The target is phospholipase A2 from Arctia plantaginis.

Target sequence: MMNLCTKWCGAGNIADGYEDLGTEIEADMCCRDHDNCPEVIPGGETRHNLTNTVFYSRLSCHCDNTFHRCLKSADTRAANIIGNIYFNALQTKCYRKDYPILKCTKRGGWFNTKCLAYSYDTKAEQQYQWFDVKEF

Starting antibody Fv, with VH and VL each numbered sequentially: VH: QVQLVQSGAEVKKPGASVKVSCKASGYTSTNIFFHWVRQAPGQGLEWMGWIFKNPDFINYAQKFQGRVTMTRDTSISTAYMELSRLRSDDTAVYYCARADDSVFPLVPMLLDYWGQGTLVTVSS VL: DIQMTQSPSSLSASVGDRVTITCRASQSIGYFLNWYQQKPGKAPKLLIYAAALLYSGVPSRFSGSGSGTDFTLTISSLQPEDFATYYCQQVYGERWTFGQGTKVEIK

Co-folded model of the target and the binder:
């Protein structure tokens, strides 16, 4: 039976070095990089005039997009489970500095509740704001 | 290693209130979630709610809404659960459990550290 | 609230047996399901999270599977220390719920 254990993708898994064991090395490397994202707003906190209203941390879109690409590239059973949970099931958001959003121009996701594309007010100054994470 | 130590057993009459404490010891941060779970004698586990931060981040199970109050004192790493208007069917072992904060959101969804439990007996 | 129904409520098994416990959600919960083990007089212990991910220090004879509404905990070869009650828990909704438990007894 194949073990889905990862050292960086969940609680109670403490990495004992870079050579994290078993067949889940690729997914675990993705989670390790994601866990080390310096651009984070913890649950309930306000940074950049953005308040994270959920109990879990939300990251910059840069970190989340890198995570998305990493998991897609790994394409293991574990990577696909983790990616589906994080990007599709959790309905989380990421933040970045960009022109103010005018509206959502394309919807998708499991319940058609996720914005996949935005239009912007390119005449205004850029600001930090929340974006839906990509589909996985 | 974090340990959760709960206050001692209590005997209460119907209509009274009980306040159970849960002290985290060891390597503790303020970015943790305290959950309360009870278990009536011979019965299964029943989730009561969680508290992350006073007063802004608290969530109660619907069954206990209006009767339960959860608080915490971060200066002494202690969480509290108060249940009011007690009934005989509130007799149970009350557990606190902790979820750690993490940038990976599965971690806060895990109850990986549990207190020893506090027996609350409600009888006439 | 989301209701979690476990099957069976109890079972008798011998050391070395393969044991399968199921948990059904009243609505889809994706992968947001945990499994716990509880021995008499003790607090529960986390075994499995996200339906299939093994918690640190849990023996590899434990495995979880499923998504959506139907989930399974499997013990591939039952050991003496595995006689306990097992609970599933959904963490999908705003308000969390446990299954009613499955007691595994020595035959």
């Amino acid at each position: 039976m194949m073990n889905l254990c990862t050292k960086w993708c969940g609680a109670g898994n403490i990495a004992d070095g870079y050579e994290d064991l078993g067949t889940e090395i690729e997914a675990d490397m993705c989670c390790r990089d994601h866990d080390n994202c310096p651009e984070v707003i913890p649950g309930g906190e306000t940074r950049h005039n953005l308040t994270n209203t959920v109990f879990y941390s939300r990251l910059s879109c840069h970190c989340d997009n890198t995570f998305h690409r990493c998991l897609k590239s790994a394409d293991t059973r574990a990577a696909n489970i983790i990616g589906n949970i994080y990007f599709n099931a959790l309905q989380t958001k990421c933040y970045r500095k960009d022109y103010p959003i005018l509206k959502c121009t394309k919807r998708g996701g499991w319940f058609n509740t996720k914005c996949l594309a935005y239009s912007y007010d390119t005449k205004a100054e850029q600001q930090y704001q929340w974006f839906d994470v990509k589909e996985f | 290693q974090v340990q959760l130590v709960q206050s001692g057993a209590e005997v209460k009459k119907p209509g009274a209130s009980v306040k159970v404490s849960c002290k985290a010891s060891g390597y503790t941060s303020t970015n943790i979630f305290f959950h309360w779970v009870r278990q009536a004698p011979g019965q299964g586990l029943e989730w009561m709610g969680w508290i992350f931060k006073n007063p802004d981040f608290i969530n109660y199970a619907q069954k206990f809404q209006g009767r339960v109050t959860m608080t915490r004192d971060t200066s002494i790493s202690t969480a509290y659960m108060e249940l009011s208007r007690l009934r005989s069917d509130d007799t149970a072992v009350y557990y606190c459990a902790r979820a750690d904060d993490s940038v990976f959101p599965l971690v806060p969804m895990l109850l990986d550290y549990w207190g020893q439990g506090t027996l609350v007996t409600v009888s006439s | 609230d989301i209701q979690m129904t476990q099957s069976p409520s109890s079972l008798s098994a011998s050391v070395g047996d393969r044991v399968t416990i199921t948990c059904r959600a009243s609505q889809s919960i994706g992968y947001f399901l945990n499994w716990y083990q509880q021995k008499p007089g003790k607090a529960p212990k986390l075994l499995i999270y996200a339906a299939a991910l093994l918690y640190s220090g849990v023996p590899s004879r434990f495995s979880g599977s499923g998504s959506g509404t139907d989930f399974t905990l499997t013990i591939s070869s039952l050991q003496p220390e595995d006689f306990a009650t097992y609970y599933c828990q959904q963490v999908y909704g705003e308000r969390w719920t446990f299954g009613q438990g499955t007691k595994v007894e020595i035959k």

All structures and mutation effects described here come from computer predictions, not from measurements.

## Mutant 1

Problem: What comes of changing L to F at VH position 106 and A to G at VL position 52?

Solution: The mutant ranks lower than the starting design. VH L106 in CDR-H3 rests against target I85, while VL A52 only grazes target L4. The larger ring may fit poorly, but the mutant cannot be placed reliably, so the cause is uncertain.

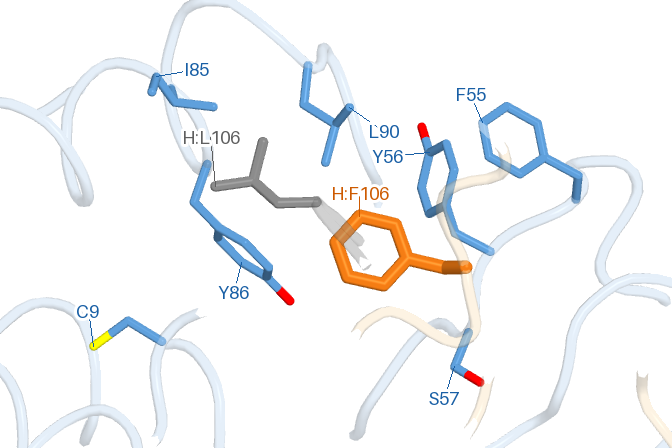
L to F at VH position 106, laid onto the earlier pose near target I85 and Y86, with the old side chain gray, the new one orange and target residues blue. Dashes in these pictures mark polar contacts in a single prediction; the text follows the consensus of the predictions, so the two can differ.

## Mutant 2

Problem: How does VH fare with K to Q at position 53, P to T at 105 and L to M at 110?

Solution: Predicted affinity falls. VH K53 forms a salt bridge with target E45 and a hydrogen bond to the G43 backbone. VH P105 nestles among target Y56, Y86 and L90, and VH L110 meets target A11. Losing the charge or the rigid proline could matter, though no dependable pose emerges.

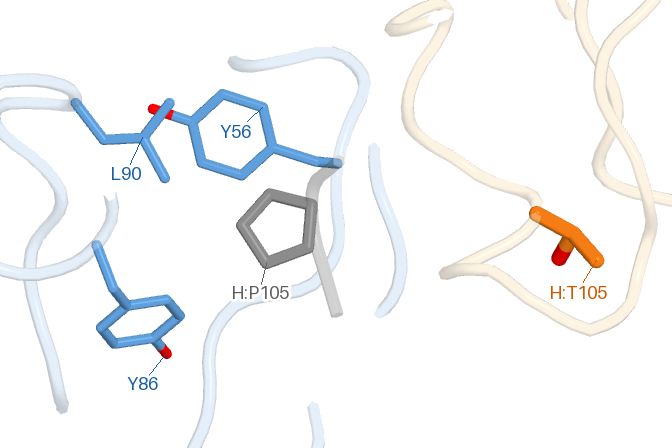
P to T at VH position 105, overlaid on the earlier pose beside target Y56, Y86 and L90.

## Mutant 3

Problem: What about F to N at VH position 57 with D to L at VH position 101?

Solution: The pair is predicted to impair binding. VH F57 in CDR-H2 covers target G44, T53, V54 and F55, a surface that small, polar asparagine probably covers less well. VH D101 lies at the fringe of the interface. The mutant's own contacts are unresolved.

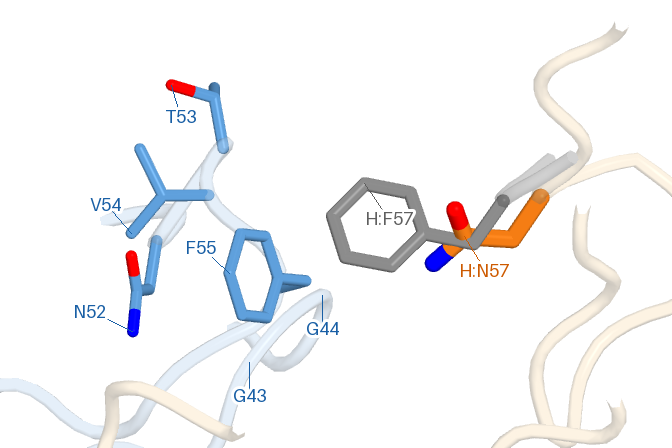
F to N at VH position 57, overlaid on the earlier pose near target T53, V54 and F55.

## Mutant 4

Problem: What happens with D to T at VH position 101 and L to T at VH position 110?

Solution: This mutant is predicted to bind more weakly. VH D101 only brushes target P42, F55 and S57, and VH L110 touches target A11. These modest contacts do not explain the decline, and the new pose is uncertain.

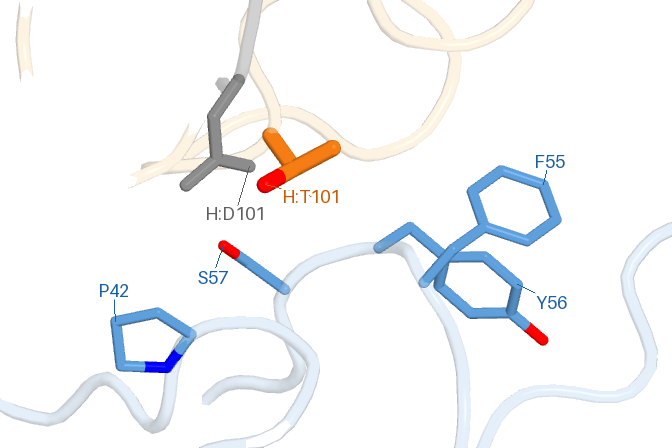
D to T at VH position 101, with target P42, F55, Y56 and S57.

## Mutant 5

Problem: What is the effect of F to W at VH position 104 and S to R at VL position 56?

Solution: The mutations are predicted to diminish binding. VH F104 sits among target C9, F67, I82 and Y86, where tryptophan may be too bulky. VL S56 just reaches target G12. Without a trustworthy pose, crowding remains a guess.

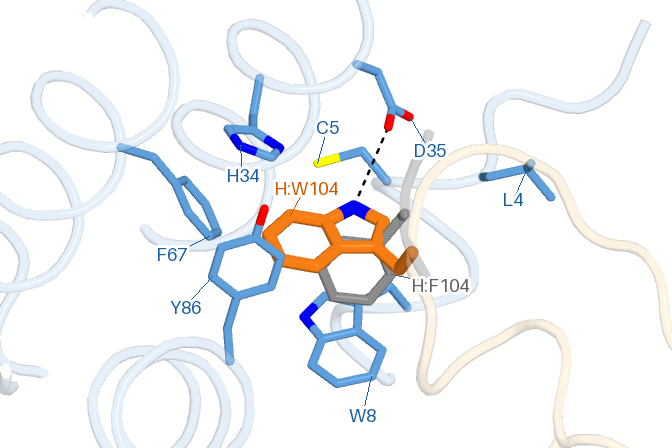
F to W at VH position 104, near target H34, D35, F67 and Y86.

## Mutant 6

Problem: How does VL respond to F to S at position 32 and Y to H at position 49?

Solution: The design ranks lower. VL F32 in CDR-L1 leans on target I85 and A89, and framework residue VL Y49 lies against target G10. Both replacements offer less hydrophobic surface, a plausible cost, although the model settles on no clear arrangement.

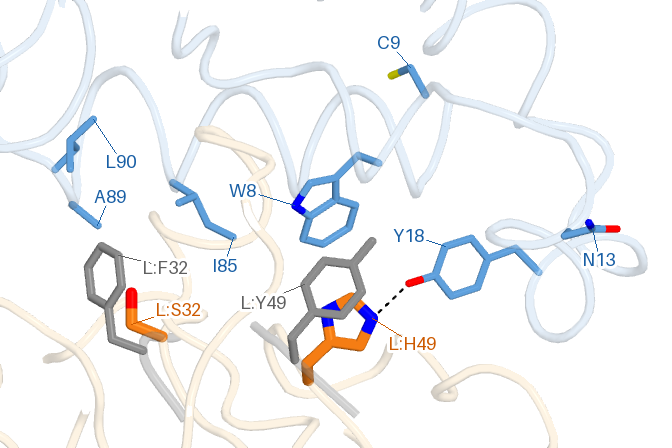
Y to H at VL position 49 and F to S at VL position 32, with target C9, I85 and A89.

## Mutant 7

Problem: What follows from F to L at VH position 57 and S to N at VH position 102?

Solution: Predicted affinity drops, so the starting design remains the best design so far. VH S102 hardly meets target S57, whereas VH F57 spreads across target T53 to F55. The new pose is unreliable, but declines with both leucine and asparagine at 57 suggest that a flat ring suits this patch.

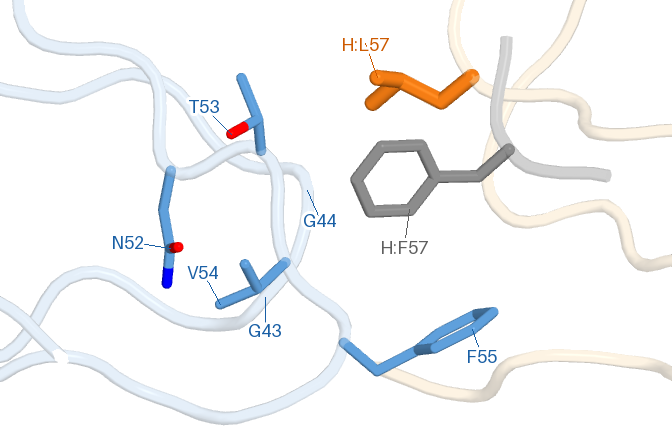
F to L at VH position 57, near target G44, T53, V54 and F55.

## Mutant 8

Problem: What results from F to G at VH position 33, S to R at VH position 102 and G to N at VL position 30?

Solution: The mutant is predicted to bind far more tightly and becomes the best design so far. VH position 33 gives up its contact with target F55, and VH R102 skims target K7 and N13. VL N30 reaches target A89, and VL Y31 picks up target N84. Removing the ring may let the loops settle differently, but no single mutation can be credited.

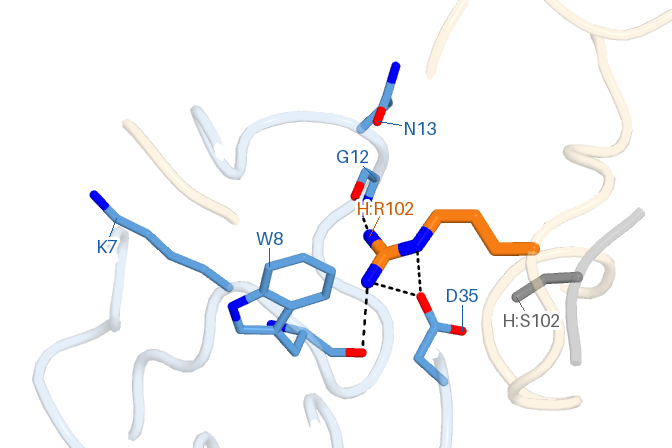
S to R at VH position 102, with target K7, W8, N13 and D35.

## Mutant 9

Problem: What do K to Y at VH position 53, V to S at VH position 107 and L to F at VL position 53 do?

Solution: Predicted affinity falls sharply. VH Y53 still meets target G43 but has no positive charge, and VH S107 loosens the contact with target G10. VL F53 adds target I81 and I82 to its neighbors L4 and A78. However, the pose shifts and VL Y31 leaves target N84, so the extra bulk may be displacing the antibody.

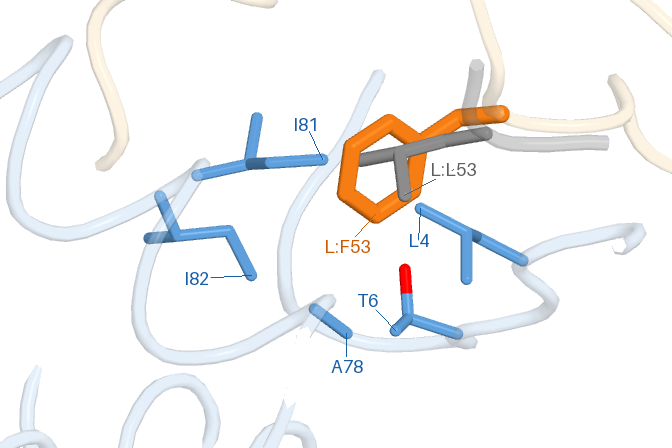
L to F at VL position 53, among target L4, A78, I81 and I82.

## Mutant 10

Problem: How do L to M at VH position 110 and L to D at VL position 54 compare with the best design so far?

Solution: The mutant ranks about the same and is not kept. VH M110 sits closer against target G10. VL D54 retains the backbone hydrogen bond to target L4, which needs no particular side chain. VH D100 gains target G12 and N13 while VH V103 loses target D35 and L59, perhaps an even trade.

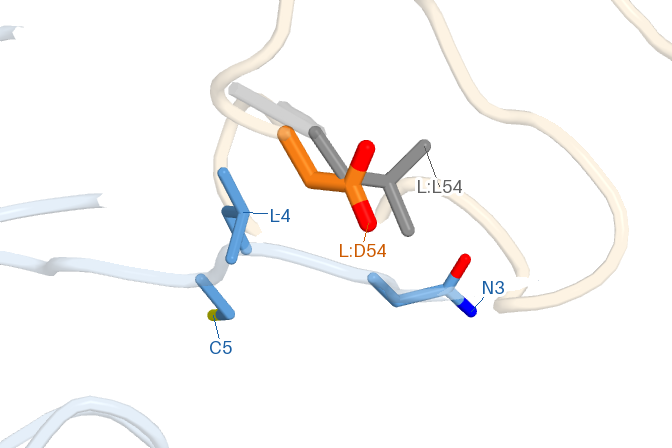
L to D at VL position 54, beside target N3, L4 and C5.

## Mutant 11

Problem: What happens when VH takes F to N at position 104 and L to K at position 110?

Solution: The pair is predicted to improve binding and is carried forward. VH N104 surrenders the ring's hydrophobic contacts and a backbone hydrogen bond to target D35. VH K110, however, bonds to the target G10 backbone, VH N31 to target E45, and VH K53 to the target G43 backbone. These polar gains may outweigh the lost packing.

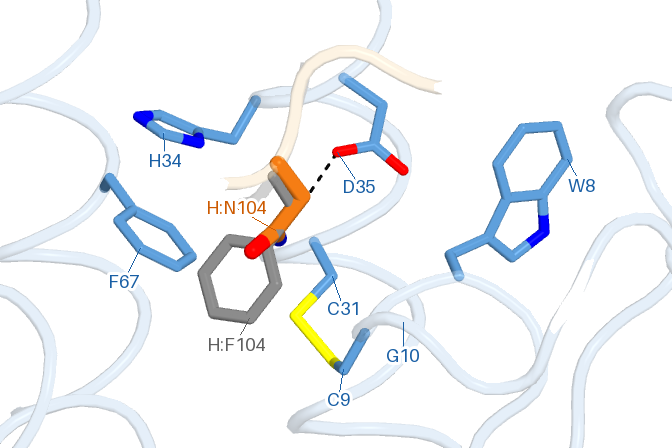
F to N at VH position 104, near target W8, C9, H34 and D35.

## Mutant 12

Problem: What comes of L to I at VH position 106 with P to K at VH position 108?

Solution: Predicted affinity rises, making this the best design so far. VH I106 keeps target I85 but releases I82, while VH K108 extends from target F55 to Y56. VH R102 and V103 now engage target D35, although VH N31 loses its bond to target E45. Replacing proline may free CDR-H3 to fit better, but the two mutations are not tested separately.

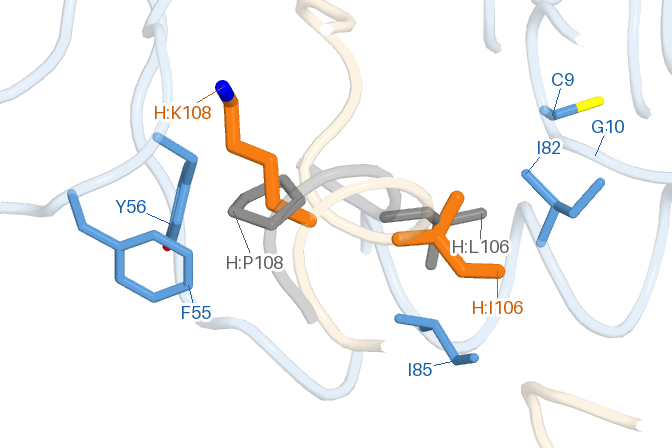
L to I at VH position 106 and P to K at VH position 108, with target F55, Y56, I82 and I85.

## Mutant 13

Problem: What is the effect of G to Y at VH position 33 and I to V at VH position 106?

Solution: The mutant ranks far lower. VH V106 still touches target I85. VH Y33 adds packing and a backbone hydrogen bond at target F55, yet VH K53 loses its bond to target G43. Together with mutant 8, this suggests that a ring at 33 hinders the neighboring loops.

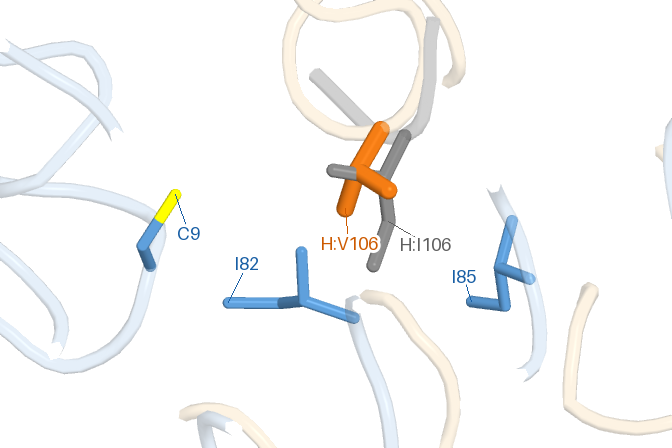
I to V at VH position 106, near target C9, I82 and I85.

## Mutant 14

Problem: What about I to V at VH position 106, M to L at VH position 109 and F to V at VL position 32?

Solution: Predicted affinity is essentially unchanged, and the mutations are not kept. VH V106 holds target I85, while VH L109 loosens on target F55 and L90. VL V32 keeps target I85 but drops A89 and L90, and VL Y92 takes over A89, perhaps compensating. Valine at 106 seems tolerable, pointing to VH Y33 as the likelier problem in mutant 13.

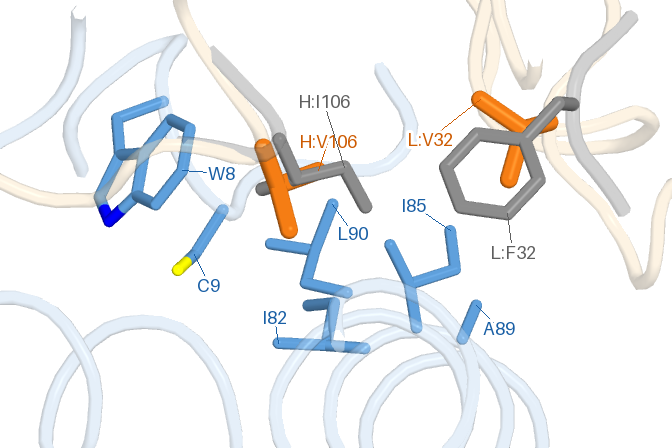
I to V at VH position 106 and F to V at VL position 32, with target I85, A89 and L90.

## Mutant 15

Problem: How does the design fare with F to K at VH position 52 and Y to Q at VL position 55?

Solution: It is predicted to bind much more weakly. VH F52 lies against target G43 and F55, whereas VL Y55 only grazes target G10. Losing the CDR-H2 ring seems the greater cost, though no reliable pose supports that reading.

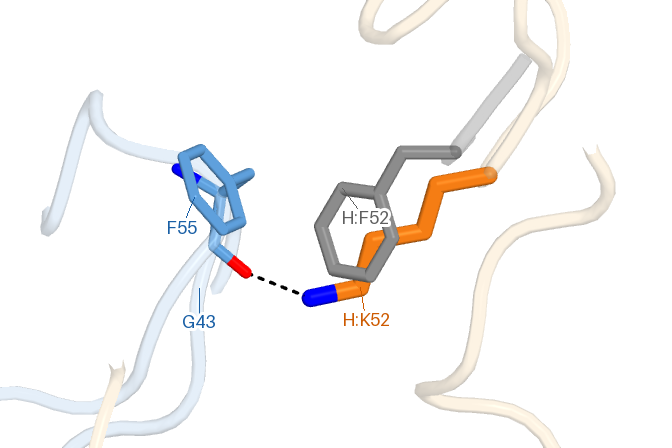
F to K at VH position 52, beside target G43 and F55.

## Mutant 16

Problem: What follows from F to K at VH position 52 with I to V at VH position 106?

Solution: The pair is predicted to diminish binding greatly. VH V106 stays on target I85, and VH K52 trades ring packing for a hydrogen bond to the target F55 backbone. VH K53 loses its bonds to target G43 and E45, and VH V103 its bond to target D35. Since both mutants with lysine at 52 fall steeply, the phenylalanine probably helps seat CDR-H2.

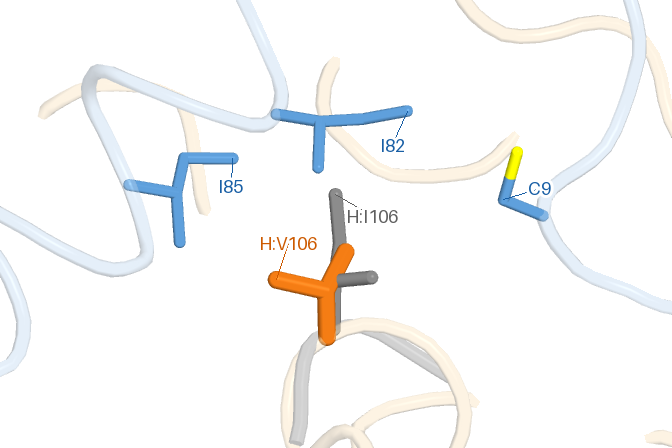
I to V at VH position 106, with target C9, I82 and I85.

## What the predictions favor

The best design overall is mutant 12, which includes the mutations of mutants 8 and 11. It ranks far higher than the start, and its interface is predicted with confidence.

Final sequence: VH: QVQLVQSGAEVKKPGASVKVSCKASGYTSTNIGFHWVRQAPGQGLEWMGWIFKNPDFINYAQKFQGRVTMTRDTSISTAYMELSRLRSDDTAVYYCARADDRVNPIVKMKLDYWGQGTLVTVSS VL: DIQMTQSPSSLSASVGDRVTITCRASQSINYFLNWYQQKPGKAPKLLIYAAALLYSGVPSRFSGSGSGTDFTLTISSLQPEDFATYYCQQVYGERWTFGQGTKVEIK

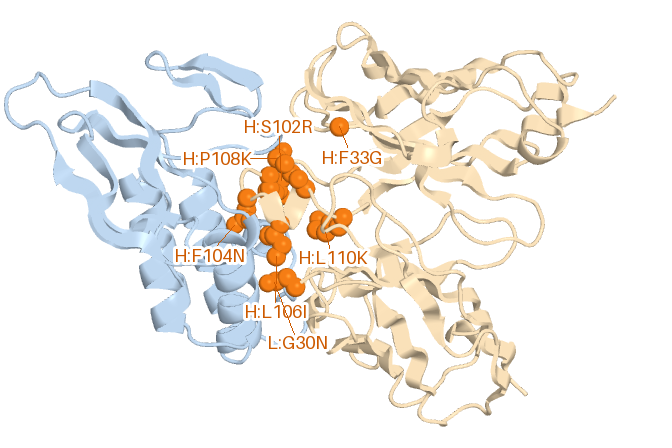
The final complex, with the target pale blue, the binder pale orange and side chains that differ from the start as orange spheres.

The predictions favor aromatic side chains at VH 50, 52 and 57 around target G43, G44 and T53 to F55, with a positive charge at VH 53 facing target E45. Target I85, Y86, A89 and L90 suit nonpolar partners: proline at VH 105, aliphatic side chains at VH 106 and 109, and hydrophobic residues at VL 31 and 32. VH R102 and V103 meet target D35, VH K108 lies along target F55 and Y56, and VL Y49 hydrogen bonds to the target backbone from C9 to A11.

Judging from mutations made in combination, the predictions also favor glycine at VH 33, asparagine at VH 104 and lysine at VH 110. They argue against a ring at VH 33, lysine at VH 52, removing the ring at VH 57 or the charge at VH 53, and possibly added bulk at VH 104, VH 106 or VL 53.